Interviewer: What surface does the binder cover on our target, the Peptidase S12 Pab87-related C-terminal domain-containing protein from Paraburkholderia phenazinium?

Designer: A stretch of beta strands, their neighbouring loops and the start of the chain, met mainly by the binder's third and fourth helices. Every structure and binding effect we discuss is computed, not measured.

Interviewer: The target sequence is: MPPLRHETPLDPAVLVAYVGHYELRPGVVMMITLQNNQLYAQLTGQNRFPVHPEGERCFFYTIIDAQIIFDVEANGEASWLTHHQNGLDHRAPRIEA

The starting binder, our first parent sequence, is: FEEFEEIIEEAAEEDFDIDDFIEIIELFAKELEEEEDEEEKKIILFYFSRFLNVMWREYEEYFKRVFEYFKKNAGNEAKEELLAIMKFFIDIFD

Folding the sequences together gives this model.
Amino acid sequence: MPPLRHETPLDPAVLVAYVGHYELRPGVVMMITLQNNQLYAQLTGQNRFPVHPEGERCFFYTIIDAQIIFDVEANGEASWLTHHQNGLDHRAPRIEA
Amino acid sequence: FEEFEEIIEEAAEEDFDIDDFIEIIELFAKELEEEEDEEEKKIILFYFSRFLNVMWREYEEYFKRVFEYFKKNAGNEAKEELLAIMKFFIDIFD
Repeated sequence: MPPLRHETPLDPAVLVAYVGHYELRPGVVMMITLQNNQLYAQLTGQNRFPVHPEGERCFFYTIIDAQIIFDVEANGEASWLTHHQNGLDHRAPRIEA
Repeated sequence: FEEFEEIIEEAAEEDFDIDDFIEIIELFAKELEEEEDEEEKKIILFYFSRFLNVMWREYEEYFKRVFEYFKKNAGNEAKEELLAIMKFFIDIFD
């Protein structure tokens, strides 16, 4: 099976807006980080996984069949993250960590 | 990788028990250990994630039991990578 998703390159300055902590549920936080113009997603207590843009606000994992969608407010700040996997959406508000 | 697709289809259509899942995970671990090409490893891991989607959807009660079994018995890097993906599922969906 070939990978069906195609990376759409984004300006690194856009990626900075997504960096932060998003709470999926109490005690389970998705940490979004940026290193060398590459976003990473890391759950509490786990290893990080690289994510790649497939649109301005939509990213996909390389080795996991899942996607992340960011909500961005009028002020340019990311406010929510939606984790889409196995036909389900899990929403996580951005928090102060 | 057609063999992984067949395994995933069988898991979605047939009655699997916990020993079947353990055997399949051992197969994924063996293939991952034997593969030297990093791009091919990513494909193996992607198919594993698709297998886990079926396992969680159809056999959720077995998922955590299988995870705990391998956590106690993991002795190599390949199984640790597979366990990391399983833990990711548990933390997302639990």

After swapping binder Tyr47 to Leu and Val54 to Ala, is binding more or less avid?

Designer: More avid, the prediction says, so both swaps stay. Leu47 gives up the tyrosine's contact and backbone hydrogen bond with target Met1, and position 54 has no lasting contact either way. Nearby, binder Arg50 gains a salt bridge to target Asp65, and binder Asn53 a hydrogen bond to target Gln85. The third helix may sit better, though neither swap can be credited alone.

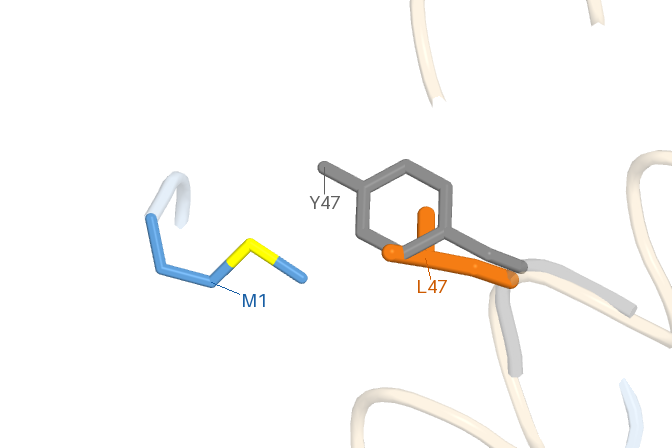
Tyr47 to Leu beside target Met1, with the old side chain gray, the new one orange and target residues blue. These views use one predicted model apiece and draw its polar contacts as dashes; some don't hold up in repeat predictions, and the text doesn't count them.

Interviewer: Does the Phe46 to Leu mutant bind less well than the parent sequence?

Designer: No, it is predicted to bind better, and we keep it. Leucine covers target Ile63, Ile64 and Asp65 just as the ring does, while binder Arg50, Asn53 and Phe88 gain hydrogen bonds to the target. The smaller hydrophobic side chain probably lets the surfaces settle together.

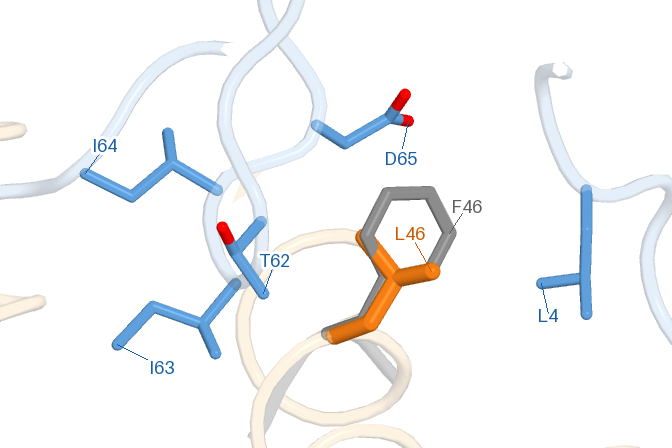
Phe46 to Leu with target Leu4 and the Thr62 to Asp65 loop.

Interviewer: Should Leu46 to Pro with Arg57 to Tyr count as a gain of binding?

Designer: No, the predicted loss is large, and the parent sequence stands. Pro46 only grazes target Thr62 and Ile63, and binder Lys42 loses hold of both. Tyr57 trades a hydrogen bond to target Asn86 for contact with target Leu88. Proline lacks the backbone hydrogen a helix needs, making it the likelier culprit.

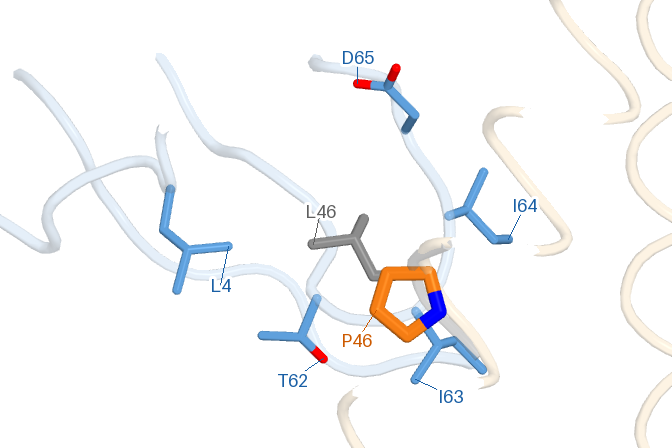
Leu46 to Pro with target Leu4 and the Thr62 to Asp65 loop.

Interviewer: True or false: Asp91 to Thr would boost affinity.

Designer: True, modelled affinity rises, and the swap is carried forward. Threonine, on the fourth helix, preserves the hydrogen bonds to target Arg25 and Gln46 and adds contact with target Val28 and Leu43. Its hydroxyl and methyl groups seem to suit this partly polar, partly greasy spot better than a charge.

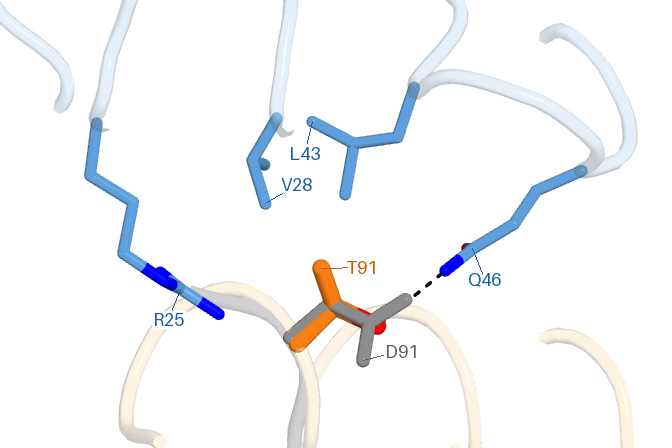
Asp91 to Thr among target Arg25, Val28, Leu43 and Gln46.

Interviewer: Is binding enhanced by Glu6 to Lys with Phe93 to Asn?

Designer: No, it is essentially unaltered in the prediction, so neither is kept. Position 6 has no stable target contact. Phe93 lies against target Gln85, Asn86, Leu88 and His90, whereas asparagine just brushes the last two. Binder Asp94 gains a salt bridge to target Arg25, which may compensate, or the ring may contribute little.

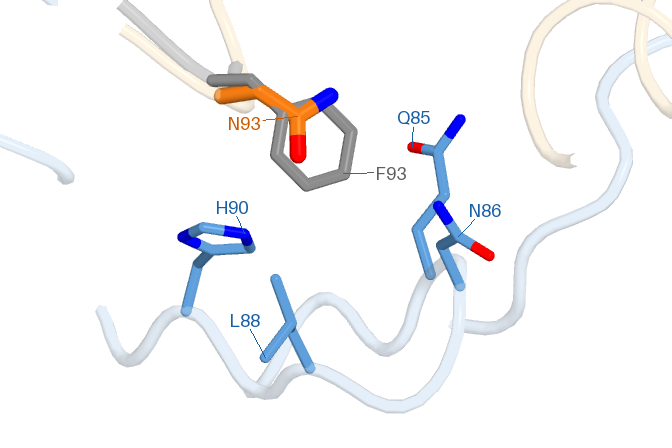
Phe93 to Asn near target Gln85, Asn86, Leu88 and His90.

Interviewer: Does the mutant with Asn53 to Leu and Phe93 to Met bind more tightly than the parent sequence?

Designer: No, far less tightly by prediction, and we drop it. Both new side chains touch only target Asn86. Leucine cannot make the hydrogen bonds that asparagine's amide forms with target Asp65 and Gln85. Since the previous mutant tolerates losing the Phe93 ring, I suspect position 53.

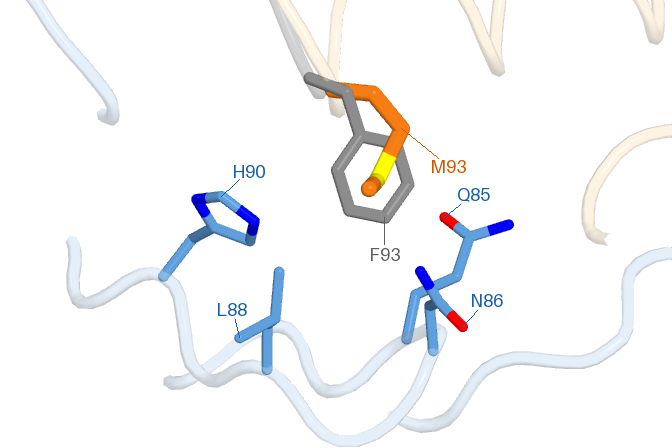
Phe93 to Met near target Gln85, Asn86, Leu88 and His90.

Interviewer: After Glu13 to Lys, Arg50 to Ile and Phe93 to Leu, is binding more or less avid?

Designer: More avid, the modelling suggests, and all three enter the parent sequence. Position 13 is in a loop with no settled target contact. Ile50 still meets target Pro2 and Asp65 but forfeits the salt bridge, and Leu93 retains only target Gln85. These thinner contacts don't explain the gain.

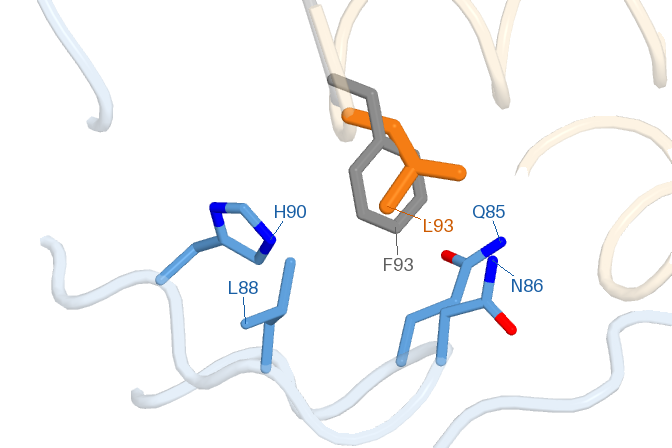
Phe93 to Leu near target Gln85, Asn86, Leu88 and His90.

Interviewer: Does the Glu5 to Lys mutant bind less well than the parent sequence?

Designer: No, it is expected to bind about as well, and we leave it aside. Glu5, on the first helix, touches target Met1 and Pro2 and hydrogen bonds to the Met1 backbone. Lysine does none of this, so that grip on the chain's tip looks dispensable.

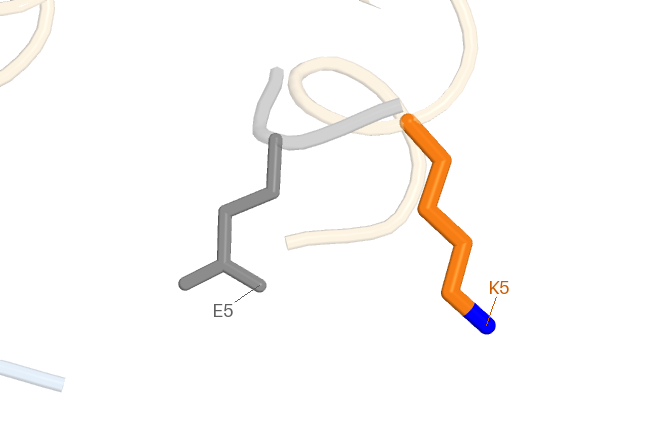
Glu5 to Lys, with the old binder laid onto the new pose and no target residue close enough to draw.

Interviewer: Is Glu5 to Val with Arg57 to Ala a gain-of-binding mutant?

Designer: No, it loses heavily in the prediction and is discarded. Val5 lets go of target Met1 and Pro2, and Ala57 of target Asn86. Yet the Lys5 mutant sheds the same Glu5 contacts and the Arg57 hydrogen bond without evident cost. Binder Ile85 and Leu93 also slip from target Phe49 and Gln85, respectively, but the size of the drop remains unexplained.

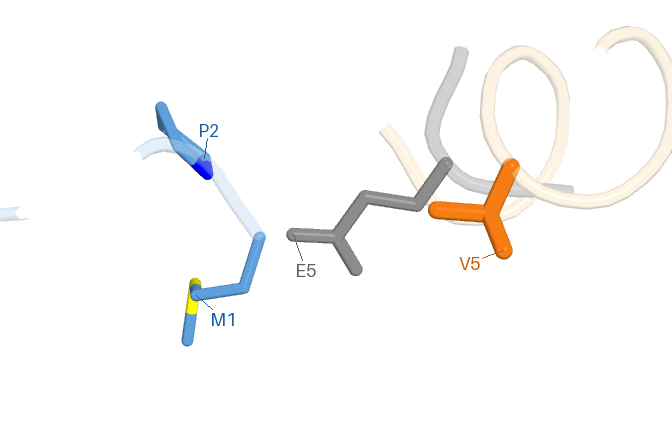
Glu5 to Val beside target Met1 and Pro2.

Interviewer: True or false: Ile92 to Glu would raise affinity.

Designer: False; predicted affinity falls sharply, so isoleucine stays. It nestles against target Leu43, His83 and His90, whereas the mutant cannot be placed reliably on the target at all. Burying a carboxylate there probably costs too much, since it must shed its surrounding water.

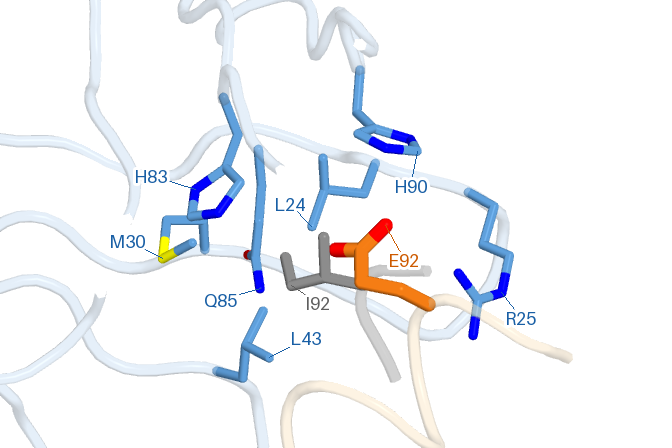
Ile92 to Glu, laid onto the earlier design's pose, with target residues including Leu43, His83 and His90.

Interviewer: Is binding enhanced by Ile85 to Ala, Lys87 to Glu and Phe89 to Glu together?

Designer: No, computed binding is diminished, and the parent sequence stands. Ala85 keeps target Ile63 but no longer reaches Phe49 or Ile64. Glu89 also loses target Ile64 and only skims Gln85 and Asn86, while position 87 still meets target Gln46. Reduced hydrophobic cover is a plausible cause, though the swaps can't be separated.

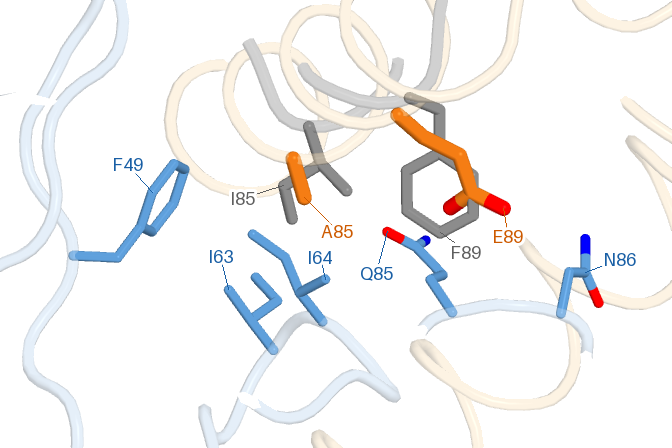
Ile85 to Ala and Phe89 to Glu with target Phe49, Ile63, Ile64, Gln85 and Asn86.

Interviewer: Does the Asp94 to Gln mutant bind more tightly than the parent sequence?

Designer: No, about as tightly in the prediction, so it isn't adopted. At the binder's tail, aspartate has no persistent partner and glutamine merely brushes target Arg25. The position seems too peripheral for this swap to matter.

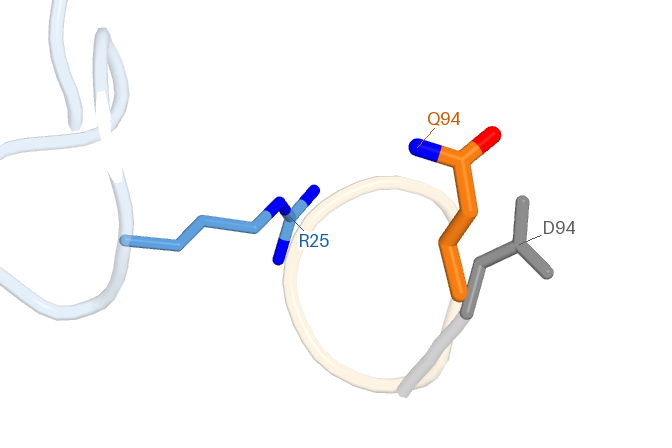
Asp94 to Gln beside target Arg25.

Interviewer: After Ile50 to Arg and Phe89 to Thr, is binding more or less avid?

Designer: More avid, as modelled, and both are carried forward. Arginine restores the salt bridge to target Asp65 and still touches Pro2. Thr89 replaces the ring's contacts with target Ile64 and Gln85 by a hydrogen bond to Gln85, while binder Leu46 extends onto Ile64 and Asp65. Either polar pairing could help, though an earlier predicted gain comes despite removing Arg50.

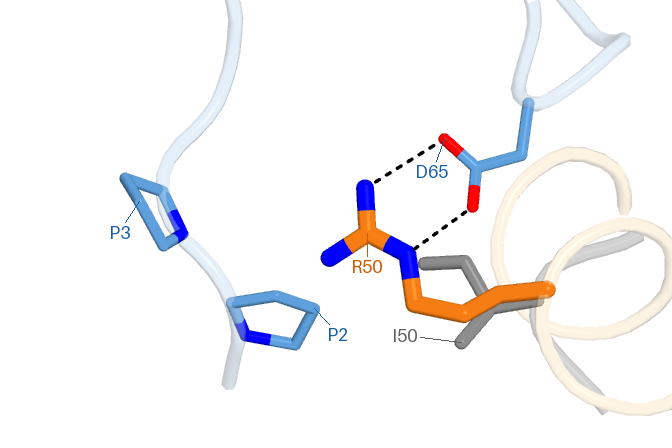
Ile50 to Arg with target Pro2, Pro3 and Asp65.

Interviewer: Does the mutant with Phe88 to Glu and Thr89 to Val bind less well than the parent sequence?

Designer: Yes, less well by prediction, so we keep neither. Phe88 fills a largely hydrophobic pocket of target Met30, Leu43, Phe49, Tyr61, Ile64 and His83. Glutamate retains only Ile64 and hydrogen bonds to target Gln85 instead. Valine, lacking a hydroxyl, loses position 89's bond to that glutamine. The vacated pocket is probably the greater cost.

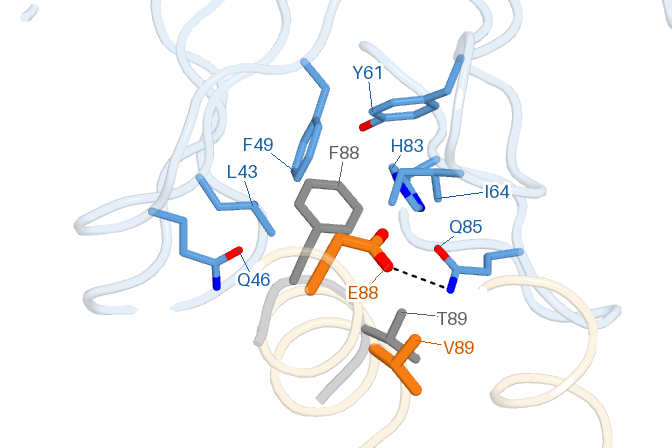
Phe88 to Glu and Thr89 to Val with target residues including Leu43, Phe49, Tyr61, Ile64, His83 and Gln85.

Interviewer: Should Leu46 to Phe, Arg50 to Ser and Ile92 to Lys count as a gain of binding?

Designer: No, the predicted loss is severe, and all are dropped. No dependable bound arrangement emerges, so I can only reason from the parent sequence. Phenylalanine undoes a favorable swap, serine cannot form the salt bridge to target Asp65, and lysine puts a charge by target Leu43 and His83. That echoes Glu92, though lysine isn't tested alone.

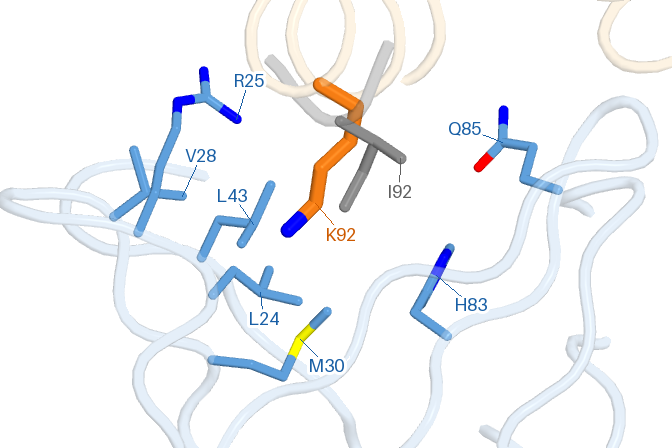
Ile92 to Lys, laid onto the earlier design's pose, with target residues including Leu43, His83 and Gln85.

Interviewer: True or false: Asn53 to Gly with Trp56 to Ile would boost affinity.

Designer: False; expected affinity goes down, and the parent sequence stands. Gly53 loses the hydrogen bonds to target Asp65, Gln85 and Asn86, and may loosen the helix. Position 56 gives up only a faint touch on target Asn86. As with Leu53, the missing amide is the likely problem.

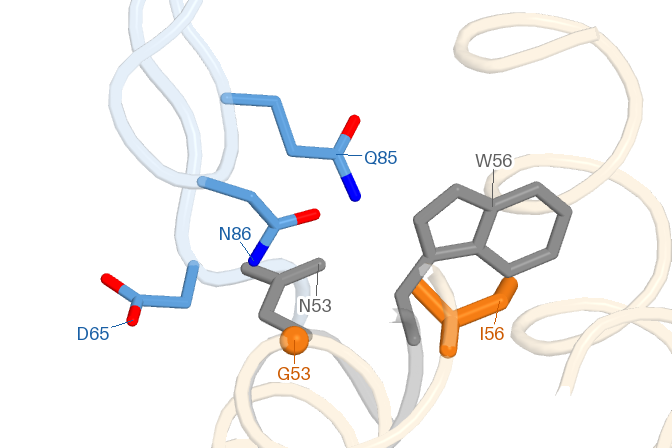
Asn53 to Gly and Trp56 to Ile with target Asp65, Gln85 and Asn86.

Interviewer: Is binding enhanced by Ser49 to Asp?

Designer: No, it is diminished in the prediction, so serine stays. Aspartate still touches target Ile64 and bonds to the Asp65 backbone, even adding a hydrogen bond to target Gln85, but it no longer lies snugly against Asp65. Repulsion between the two acids may outweigh the new bond.

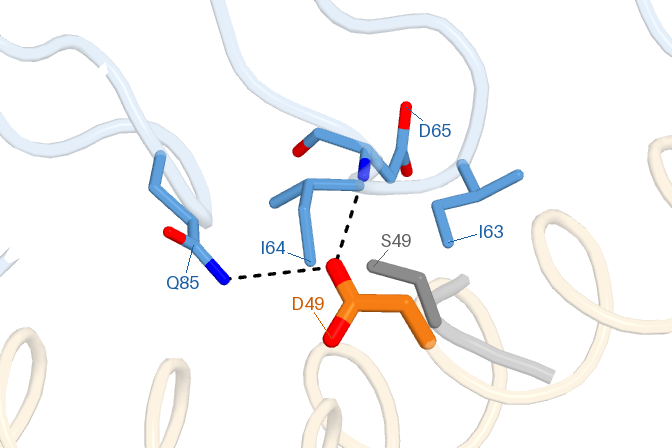
Ser49 to Asp with target Ile63, Ile64, Asp65 and Gln85.

Interviewer: Which design comes out best overall?

Designer: The current parent sequence, predicted to bind far better than the start, with a confidently modelled interface. It carries Glu13 to Lys, Phe46 to Leu, Tyr47 to Leu, Val54 to Ala, Phe89 to Thr, Asp91 to Thr and Phe93 to Leu.

Its sequence is: FEEFEEIIEEAAKEDFDIDDFIEIIELFAKELEEEEDEEEKKIILLLFSRFLNAMWREYEEYFKRVFEYFKKNAGNEAKEELLAIMKFTITILD

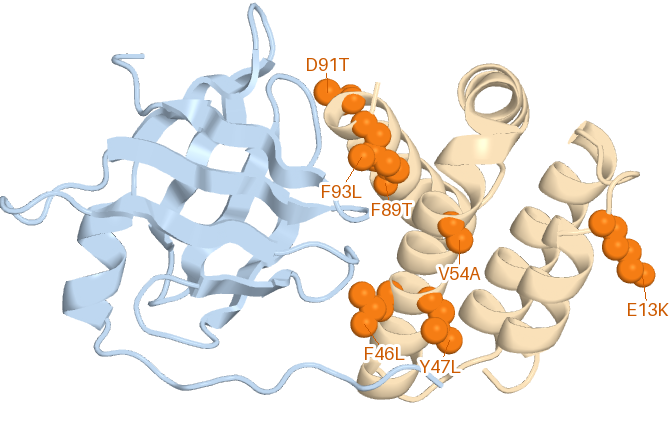
The whole final complex, with the target pale blue, the binder pale orange and side chains that differ from the start as orange spheres.

Interviewer: So what does this target want from a binder?

Designer: The predictions favor a hydrophobic centre with polar partners around it. On the binder's fourth helix, that means an aromatic Phe88 in the pocket around target Phe49 and Tyr61, an aliphatic Ile92 against target Leu43 and His83, and probably Ile85 over target Ile63 and Ile64. Thr91 offers both a hydrogen bond and nonpolar contact, and Thr89 can pair with target Gln85.

On the third helix, they favor leucine over phenylalanine at 46, a small uncharged Ser49, and Asn53 bonding to target Asp65, Gln85 and Asn86. Arg50 complements target Asp65 but appears replaceable.

They argue against charge at binder position 92 and acid at 49. Less certainly, because those swaps come in combinations, they discourage charge at 88, proline at 46 and losing the amide at 53.